# Side-chain swaps in a nanobody against an 8-oxo-dGTP diphosphatase

The target is an 8-oxo-dGTP diphosphatase from Exiguobacterium, and the binder is a 116-residue nanobody. All structures and binding effects described here are computed predictions, with no laboratory measurement behind them.

Target sequence: MYRYTICLIRQADQWLLLNRQKQPAMGMWNGVGGKIEAGESPAESVTRETFEETGLTVPDVQFAGTILLQAEATVGIYLFLAELPPDQLLVTPLATREGILDWKQLDWILDPDNTGVISNLKTYLPHVLKQTTPQLHTFHYDGHRLLEHHISELEQTIR

Starting nanobody: QVQLVESGGGLVQPGGRLRLSCAASGFSFTPSVMQWYRQSPGTERELVAAIIGILSITDYGDSVKGRFTISRDNAKTTVYLEMNSLKPEDTATYYCSALTRSGEYWGRGTQVTVSS

Predicted starting complex, target first:
Amino acid sequence: MYRYTICLIRQADQWLLLNRQKQPAMGMWNGVGGKIEAGESPAESVTRETFEETGLTVPDVQFAGTILLQAEATVGIYLFLAELPPDQLLVTPLATREGILDWKQLDWILDPDNTGVISNLKTYLPHVLKQTTPQLHTFHYDGHRLLEHHISELEQTIR
Amino acid sequence: QVQLVESGGGLVQPGGRLRLSCAASGFSFTPSVMQWYRQSPGTERELVAAIIGILSITDYGDSVKGRFTISRDNAKTTVYLEMNSLKPEDTATYYCSALTRSGEYWGRGTQVTVSS
Repeated sequence: MYRYTICLIRQADQWLLLNRQKQPAMGMWNGVGGKIEAGESPAESVTRETFEETGLTVPDVQFAGTILLQAEATVGIYLFLAELPPDQLLVTPLATREGILDWKQLDWILDPDNTGVISNLKTYLPHVLKQTTPQLHTFHYDGHRLLEHHISELEQTIR
Repeated sequence: QVQLVESGGGLVQPGGRLRLSCAASGFSFTPSVMQWYRQSPGTERELVAAIIGILSITDYGDSVKGRFTISRDNAKTTVYLEMNSLKPEDTATYYCSALTRSGEYWGRGTQVTVSS
């Protein structure tokens, strides 16, 4: 069920997205990531996928929660955030074997008229940027129609 | 300091049962993903089970689904693996792991041997 990772890589006020050349989500902008290989942990998978797709070895990836997509099939995703150190440069747009990498501004990503960005990313990203603990995002679909989006707080802060 | 201490491993006959425990400390337990992995010599490590958050969302490896059950006790900061209908191919070192905001951590493992 939880077979994928996504890493949302930031540098300054921009986010590194990949417009995928292959399924799933071919032709859509999303974070970097992919299928967890046999025997990999989520952290190992996100590090490998980030290197394979971008050439970057990003230090200090931070677990940011999980995404559960419920439609005809259920797909689970481990979500990570990363900061690209300011002394590392990745010039974009960049064509790769996996698709096109480009740095995108948050307002471009979240623009409601922008149908090129995968829809769940537009929904969960503002919450992920405000969270203090990892959260569970559940998206329930009927076909392409979103029926329910639920965010589960994993722990109540005692104070 | 993060610690994960597995216990409950041992020798058991085919068809038997065991319960593994992983006592956790040094991190925020409830919002973490707790997992069991296993590895036999000469093979790749494989995911056995994961339990996510207070909602107890679970995930299992195909080879153990229906036979193994992961659970957690947040008050004791402990995760469990109930193993039923054990087979020789379940023989492995079983590792507890925690995926937390601050990092991914691993226990030292506990040996499970299924043999007549």

Residues are numbered sequentially along each chain, not by an antibody scheme.

The starting design uses all three binding loops and some framework. In CDR1, V33 packs on target F63 and Y78, Q35 hydrogen-bonds to that tyrosine, and P31 rests on target P134. In CDR2, I52 and D59 meet the target's N-terminus, while L55 touches target L136 and S152. In CDR3, L99 lies against target P42, F63, Y78 and F80, R101 reaches target Q62, T132 and P134, and E104 meets target S41 and A43. Framework Y37 and W106 pack on target S41, and R45 forms a salt bridge with target E44.

Each mutant is built on, and compared with, the best design so far, called the reference.

## 1. Positions 99, 100 and 101

This mutant swaps L to S at position 99, T to Y at position 100 and R to L at position 101. Predicted affinity decreases sharply, and the starting design remains the reference.

The mutant has no reliable pose, so only the old contacts can guide us. Serine is probably too small and polar to replace leucine against target P42, F63, Y78 and F80. Leucine at 101 cannot make arginine's hydrogen bond to the target T132 backbone, and tyrosine adds bulk where binder T100 only grazed target F63.

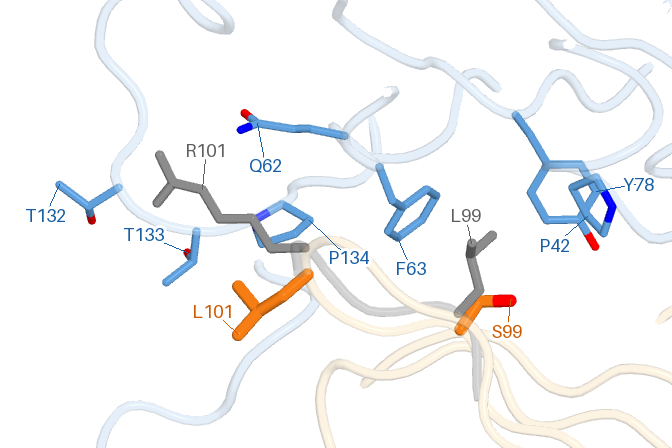
L to S at 99 and R to L at 101 near target P42, F63, Y78 and P134, with old side chains gray, new ones orange and target residues blue. Each close-up shows one of several predicted models, with close polar atoms joined by dashes; the discussion ignores those that don't recur across predictions.

## 2. Positions 35, 58 and 104

The swaps are Q to P at position 35, T to G at position 58 and E to R at position 104. The mutant is predicted to bind far worse and is set aside.

Its placement on the target is uncertain. Proline cannot supply glutamine's hydrogen bond to target Y78 and may distort the nanobody's strand. Arginine reverses the charge of a residue that hydrogen-bonded to target S41 and the A43 backbone. Binder T58 hardly touched target M1, though glycine could loosen the backbone there.

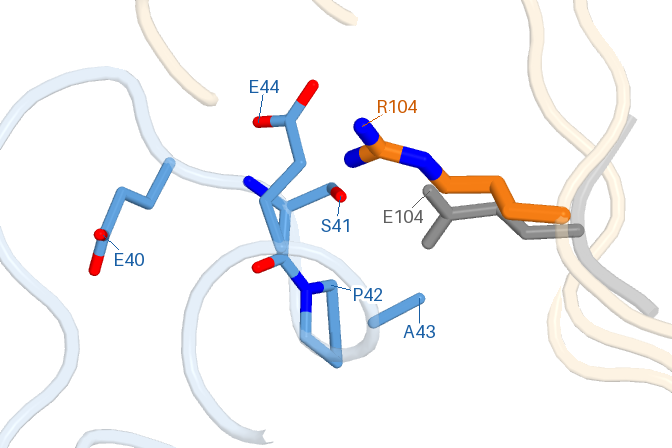
E to R at 104, overlaid on the reference pose near target S41, A43 and E44.

## 3. Positions 31 and 99

Here the swaps are P to L at position 31 and L to R at position 99. The mutant scores far below the reference, which stays in place.

No dependable pose emerges. Arginine would bring a charge into the nonpolar patch around target F63 and F80, which is likely costly. Binder P31, which packed on target P134, may also have helped shape CDR1.

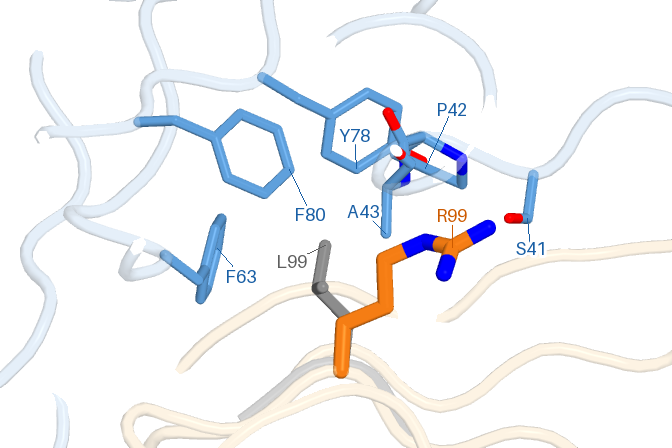
L to R at 99, overlaid on the reference pose near target P42, F63, Y78 and F80.

## 4. Positions 28, 52 and 100

This mutant swaps S to T at position 28, I to L at position 52 and T to Q at position 100. The modelled interface improves, and all three swaps enter the new reference.

Binder S28 had no stable contact, whereas T28 makes a backbone-to-backbone hydrogen bond with target I158. Its neighbour F29 now packs on target T133, E155 and Q156. Binder L52 keeps target Y2 and adds T66, while Q100 only brushes target F63 and E155. Binder Q35 loses its bond to target Y78, and L55 its packing on target S152. A closer fit of CDR1 along the target's C-terminal tail plausibly outweighs those losses, but no single swap can take the credit.

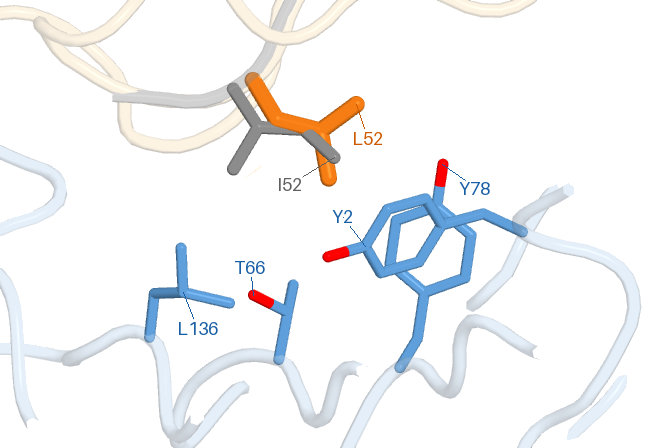
I to L at 52 beside target Y2, T66, Y78 and L136.

## 5. Positions 30 and 100

The swaps are T to G at position 30 and Q back to T at position 100. The modelled interaction gets weaker, so neither is kept.

In the reference, binder T30 packs on target Q156 and hydrogen-bonds to its backbone. Glycine loses this hold and only skims target L154 and E155. Binder P31 gains packing on target L154, but T28 loses its bond to target I158, and F29 slips off target T133 and E155. Position 100 makes little contact either way, so a loosened CDR1 seems the likelier cause.

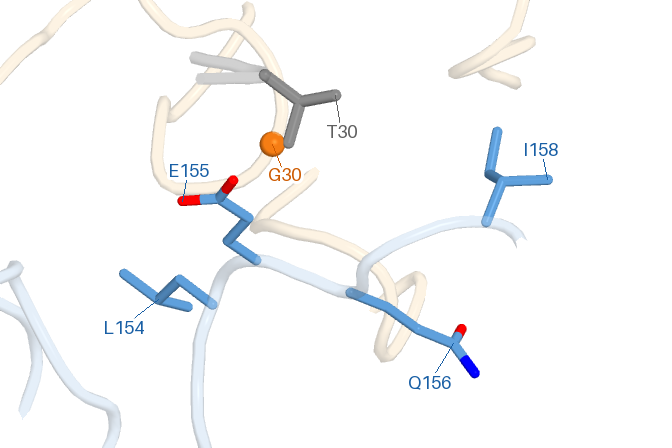
T to G at 30 beside target L154, E155, Q156 and I158.

## 6. Positions 54, 55 and 59

This mutant swaps I to F at position 54, L to K at position 55 and D to Q at position 59. Predicted affinity is essentially unchanged, and the reference stands.

Binder F54 packs on target E153, E155 and Q156 as isoleucine did, but lacks its backbone bond with target L154. K55 finds no lasting partner, where leucine only grazed target L136 and S152. Binder Q59 keeps a hydrogen bond to the target Y2 backbone, while giving up target M1 and a salt bridge with target R3. These losses do not explain the neutral result, which suggests some tolerance in this part of CDR2.

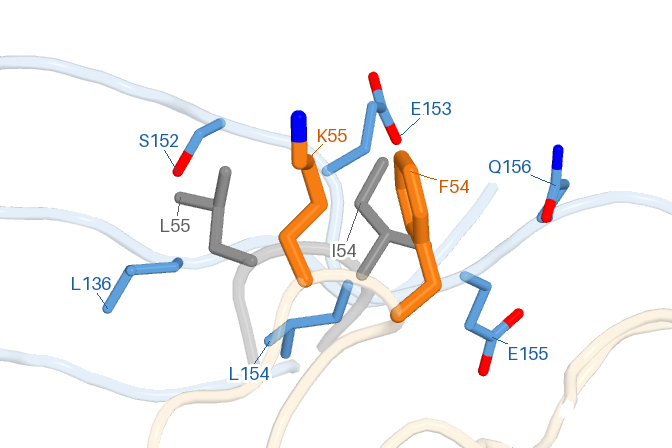
I to F at 54 and L to K at 55 near target L136 and S152 through Q156.

## 7. Positions 28, 99 and 101

The swaps are T to L at position 28, L to G at position 99 and R to N at position 101. The mutant is predicted to bind much worse and is dropped.

It cannot be placed with confidence. Glycine leaves no side chain to cover the target's aromatic patch, and asparagine has less reach than the arginine that packed on target Q62 and P134. Binder T28 bonded to target I158 through its backbone, which leucine could in principle still do.

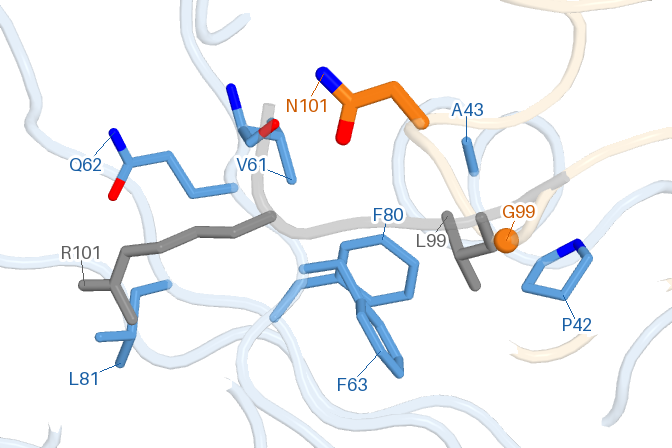
L to G at 99 and R to N at 101, overlaid on the reference pose near target P42, Q62, F63 and F80.

## 8. Positions 57 and 99

Here the swaps are I to A at position 57 and L to Y at position 99. Predicted affinity decreases steeply, leaving the reference as it is.

Again the pose is unresolved. Binder I57 only brushed target M1, Y2 and L136, so suspicion falls on position 99. Tyrosine might seem a natural partner for target F63, Y78 and F80, but its long, rigid ring and hydroxyl may not fit where leucine does.

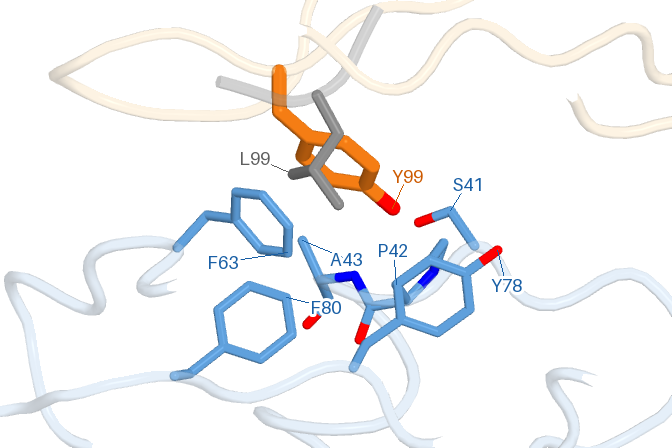
L to Y at 99, overlaid on the reference pose near target P42, F63, Y78 and F80.

## 9. Positions 27 and 99

This mutant swaps F to L at position 27 and L to H at position 99. The modelled interface deteriorates markedly, and both swaps are discarded.

Binder position 27 just grazes target I158 before and after. H99 still packs on target P42 and F63 but no longer on Y78 or F80, and binder Q35 loses packing on target P42. A flat, polar ring appears to cover this patch less fully than leucine.

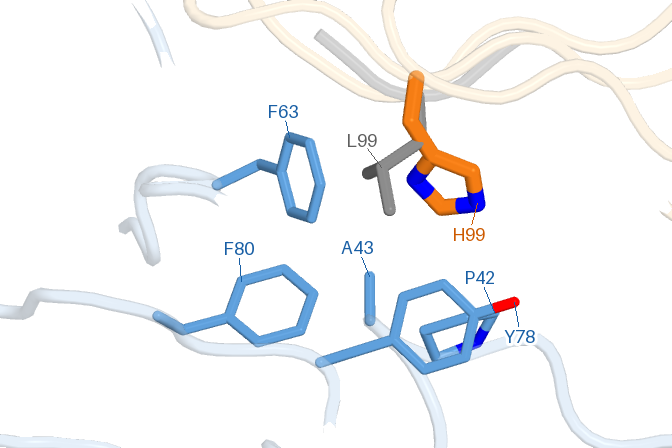
L to H at 99 beside target P42, F63, Y78 and F80.

## 10. Positions 29 and 52

The swaps are F to S at position 29 and L to F at position 52. Predicted affinity increases, and this mutant becomes the reference.

Binder F29 packed on target T133, E155, Q156 and T157. Serine trades that for a hydrogen bond to target E155, a reasonable match for such a polar surface. Binder F52 keeps target Y2 and T66 and also reaches Y78, extending the aromatic packing. Meanwhile binder I54 loses packing on target E153 and Q156, and Q35 on target P42. Either swap, or both, could account for the gain.

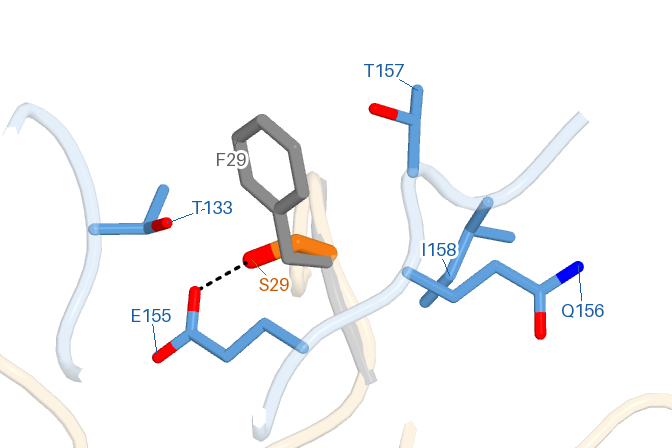
F to S at 29 beside target T133, E155, Q156 and T157.

## 11. Positions 52, 57 and 99

This mutant swaps F to P at position 52, I to V at position 57 and L to I at position 99. It scores far below the reference and is not retained.

Binder P52 keeps only target Y2, losing T66 and Y78. Binder I99 keeps target P42 and F63 but loses Y78 and F80. Isoleucine is about as hydrophobic as leucine yet branches nearer the backbone, so shape seems to matter here. New packing of binder V57 on target M1, and I54 on target Q156, does not compensate.

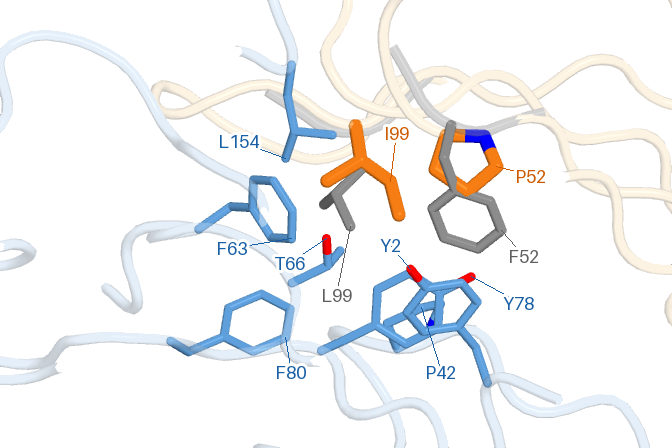
F to P at 52 and L to I at 99 near target Y2, F63, T66, Y78 and F80.

## 12. Positions 55, 101 and 104

The swaps are L to M at position 55, R to Q at position 101 and E to M at position 104. The modelled interaction gets much weaker, and the reference is unchanged.

Binder M55 loses leucine's packing on target L136 and S152, while Q101 keeps target P134 and adds Q62. M104 removes a negative charge near target E44, but forfeits the hydrogen bond to target S41 and scarcely touches A43. Binder T30, S32 and V33 also lose packing on target Q156, E155 and Y78, respectively. Since lysine at 55 appeared in a neutral mutant, the lost bond at 104 is a likelier contributor, though this is not isolated.

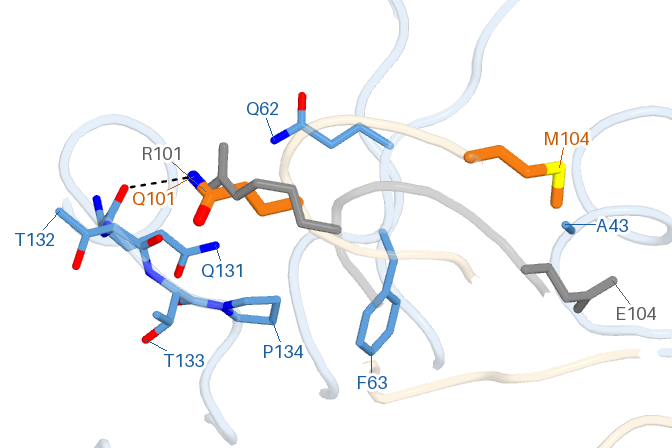
R to Q at 101 and E to M at 104 near target A43, Q62 and P134.

## 13. Positions 31 and 33

Here the swaps are P to S at position 31 and V to P at position 33. The mutant is predicted to bind worse, so neither carries forward.

Binder position 31 only skims target L154 and E155 with either residue. P33 keeps target F63 but loses valine's contact with Y78. Binder T30 also loses packing on target Q156, and S32 on target F63 and L154, although S29 and I54 gain some along the tail. Moving a proline within CDR1 may reshape the loop.

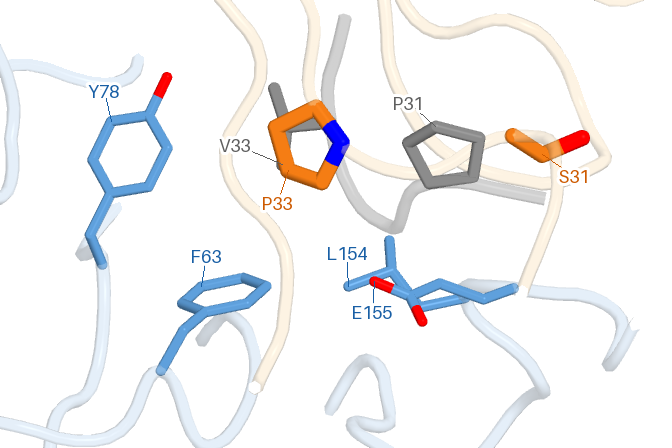
P to S at 31 and V to P at 33 near target F63, Y78, L154 and E155.

## 14. Positions 30 and 32

This mutant swaps T to F at position 30 and S to N at position 32. The modelled interface deteriorates badly, and the reference holds.

Binder F30 keeps the backbone-to-backbone bond with target Q156 but loses threonine's packing and additional hydrogen bonding. Binder S32 packed on target F63, L154 and E155 and hydrogen-bonded to E155. Asparagine bonds to the L154 and E155 backbone instead and leaves F63. Binder N74 gains a bond to target Q156, but T28 loses target I158 and V33 loses target Y78. The larger side chains probably shift CDR1 out of its close fit.

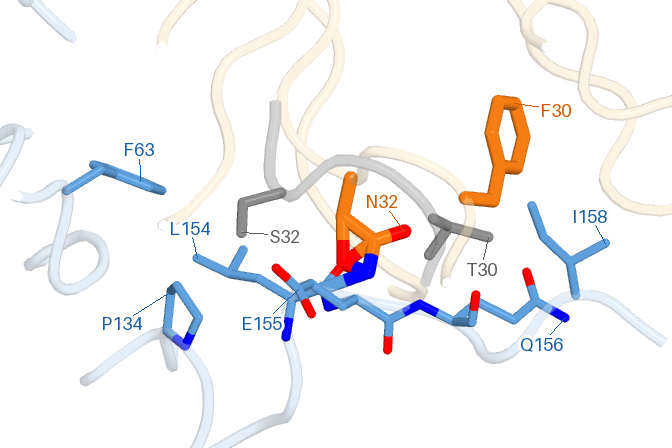
T to F at 30 and S to N at 32 near target F63, L154, E155 and Q156.

## 15. Positions 31 and 101

The swaps are P to S at position 31 and R to V at position 101. Predicted affinity decreases, and the reference is kept.

The direct contacts explain little: binder V101 still packs on target P134, and S31 grazes target L154 and E155 as proline did. Binder T30 does lose packing on target Q156, as in mutant 13, which shares this serine. Proline may therefore help by steadying CDR1.

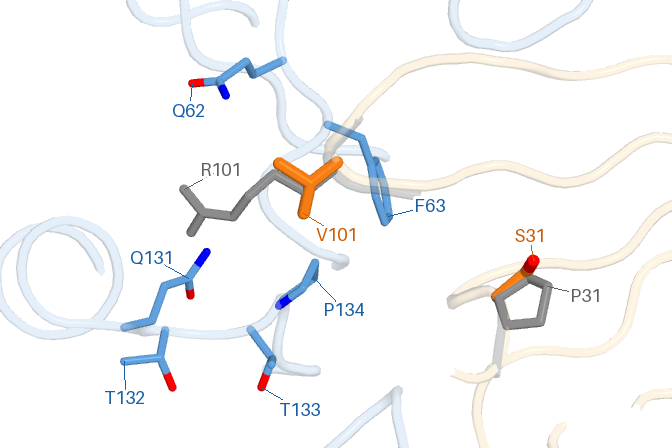
P to S at 31 and R to V at 101, with target Q62, F63, T132 and P134 drawn.

## What the target asks of a binder

The best design is mutant 10, which is predicted to bind better than the start and has a confidently modelled interface. It carries S to T at position 28, F to S at position 29, I to F at position 52 and T to Q at position 100.

Final nanobody: QVQLVESGGGLVQPGGRLRLSCAASGFTSTPSVMQWYRQSPGTERELVAAIFGILSITDYGDSVKGRFTISRDNAKTTVYLEMNSLKPEDTATYYCSALQRSGEYWGRGTQVTVSS

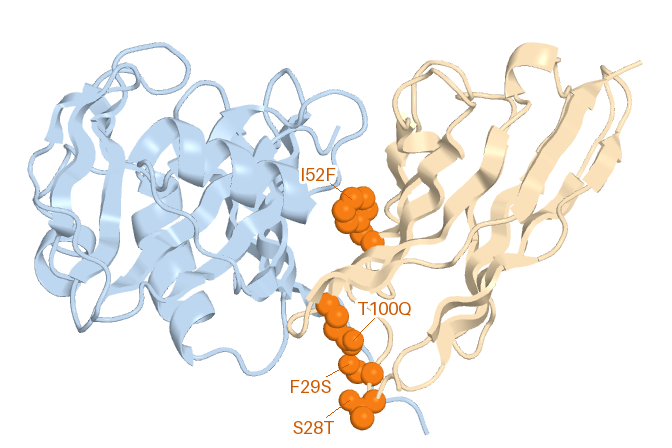
The final complex, with the target pale blue, the nanobody pale orange and side chains that differ from the start as orange spheres.

Every mutant combines swaps, so the preferences at individual positions are inferences. Most consistently, the predictions favor leucine at binder position 99, against target P42, F63, Y78 and F80. All mutants with smaller, charged, aromatic or differently branched residues there score far below their reference. Binder V33 and F52 extend the nonpolar cover over target Y78, to which binder Q35 again hydrogen-bonds.

Along the target's tail, from L154 to I158, the predictions favor small hydroxyl-bearing residues at binder positions 28, 29, 30 and 32, with proline at 31. Much of the hydrogen bonding here runs through the backbone, so loop shape probably matters as much as side-chain chemistry. Binder E104 is worth keeping for its bond to target S41, despite the nearby like charge, and no mutant replacing R101 matches its reference. Framework Y37, R45 and W106 contact the same region around target S41 but are untested.

Binder positions 54, 55 and 59 look the most forgiving. The predictions argue against replacing L99, putting glycine or a bulky ring at 30, enlarging 32, or introducing proline at 33, 35 or 52.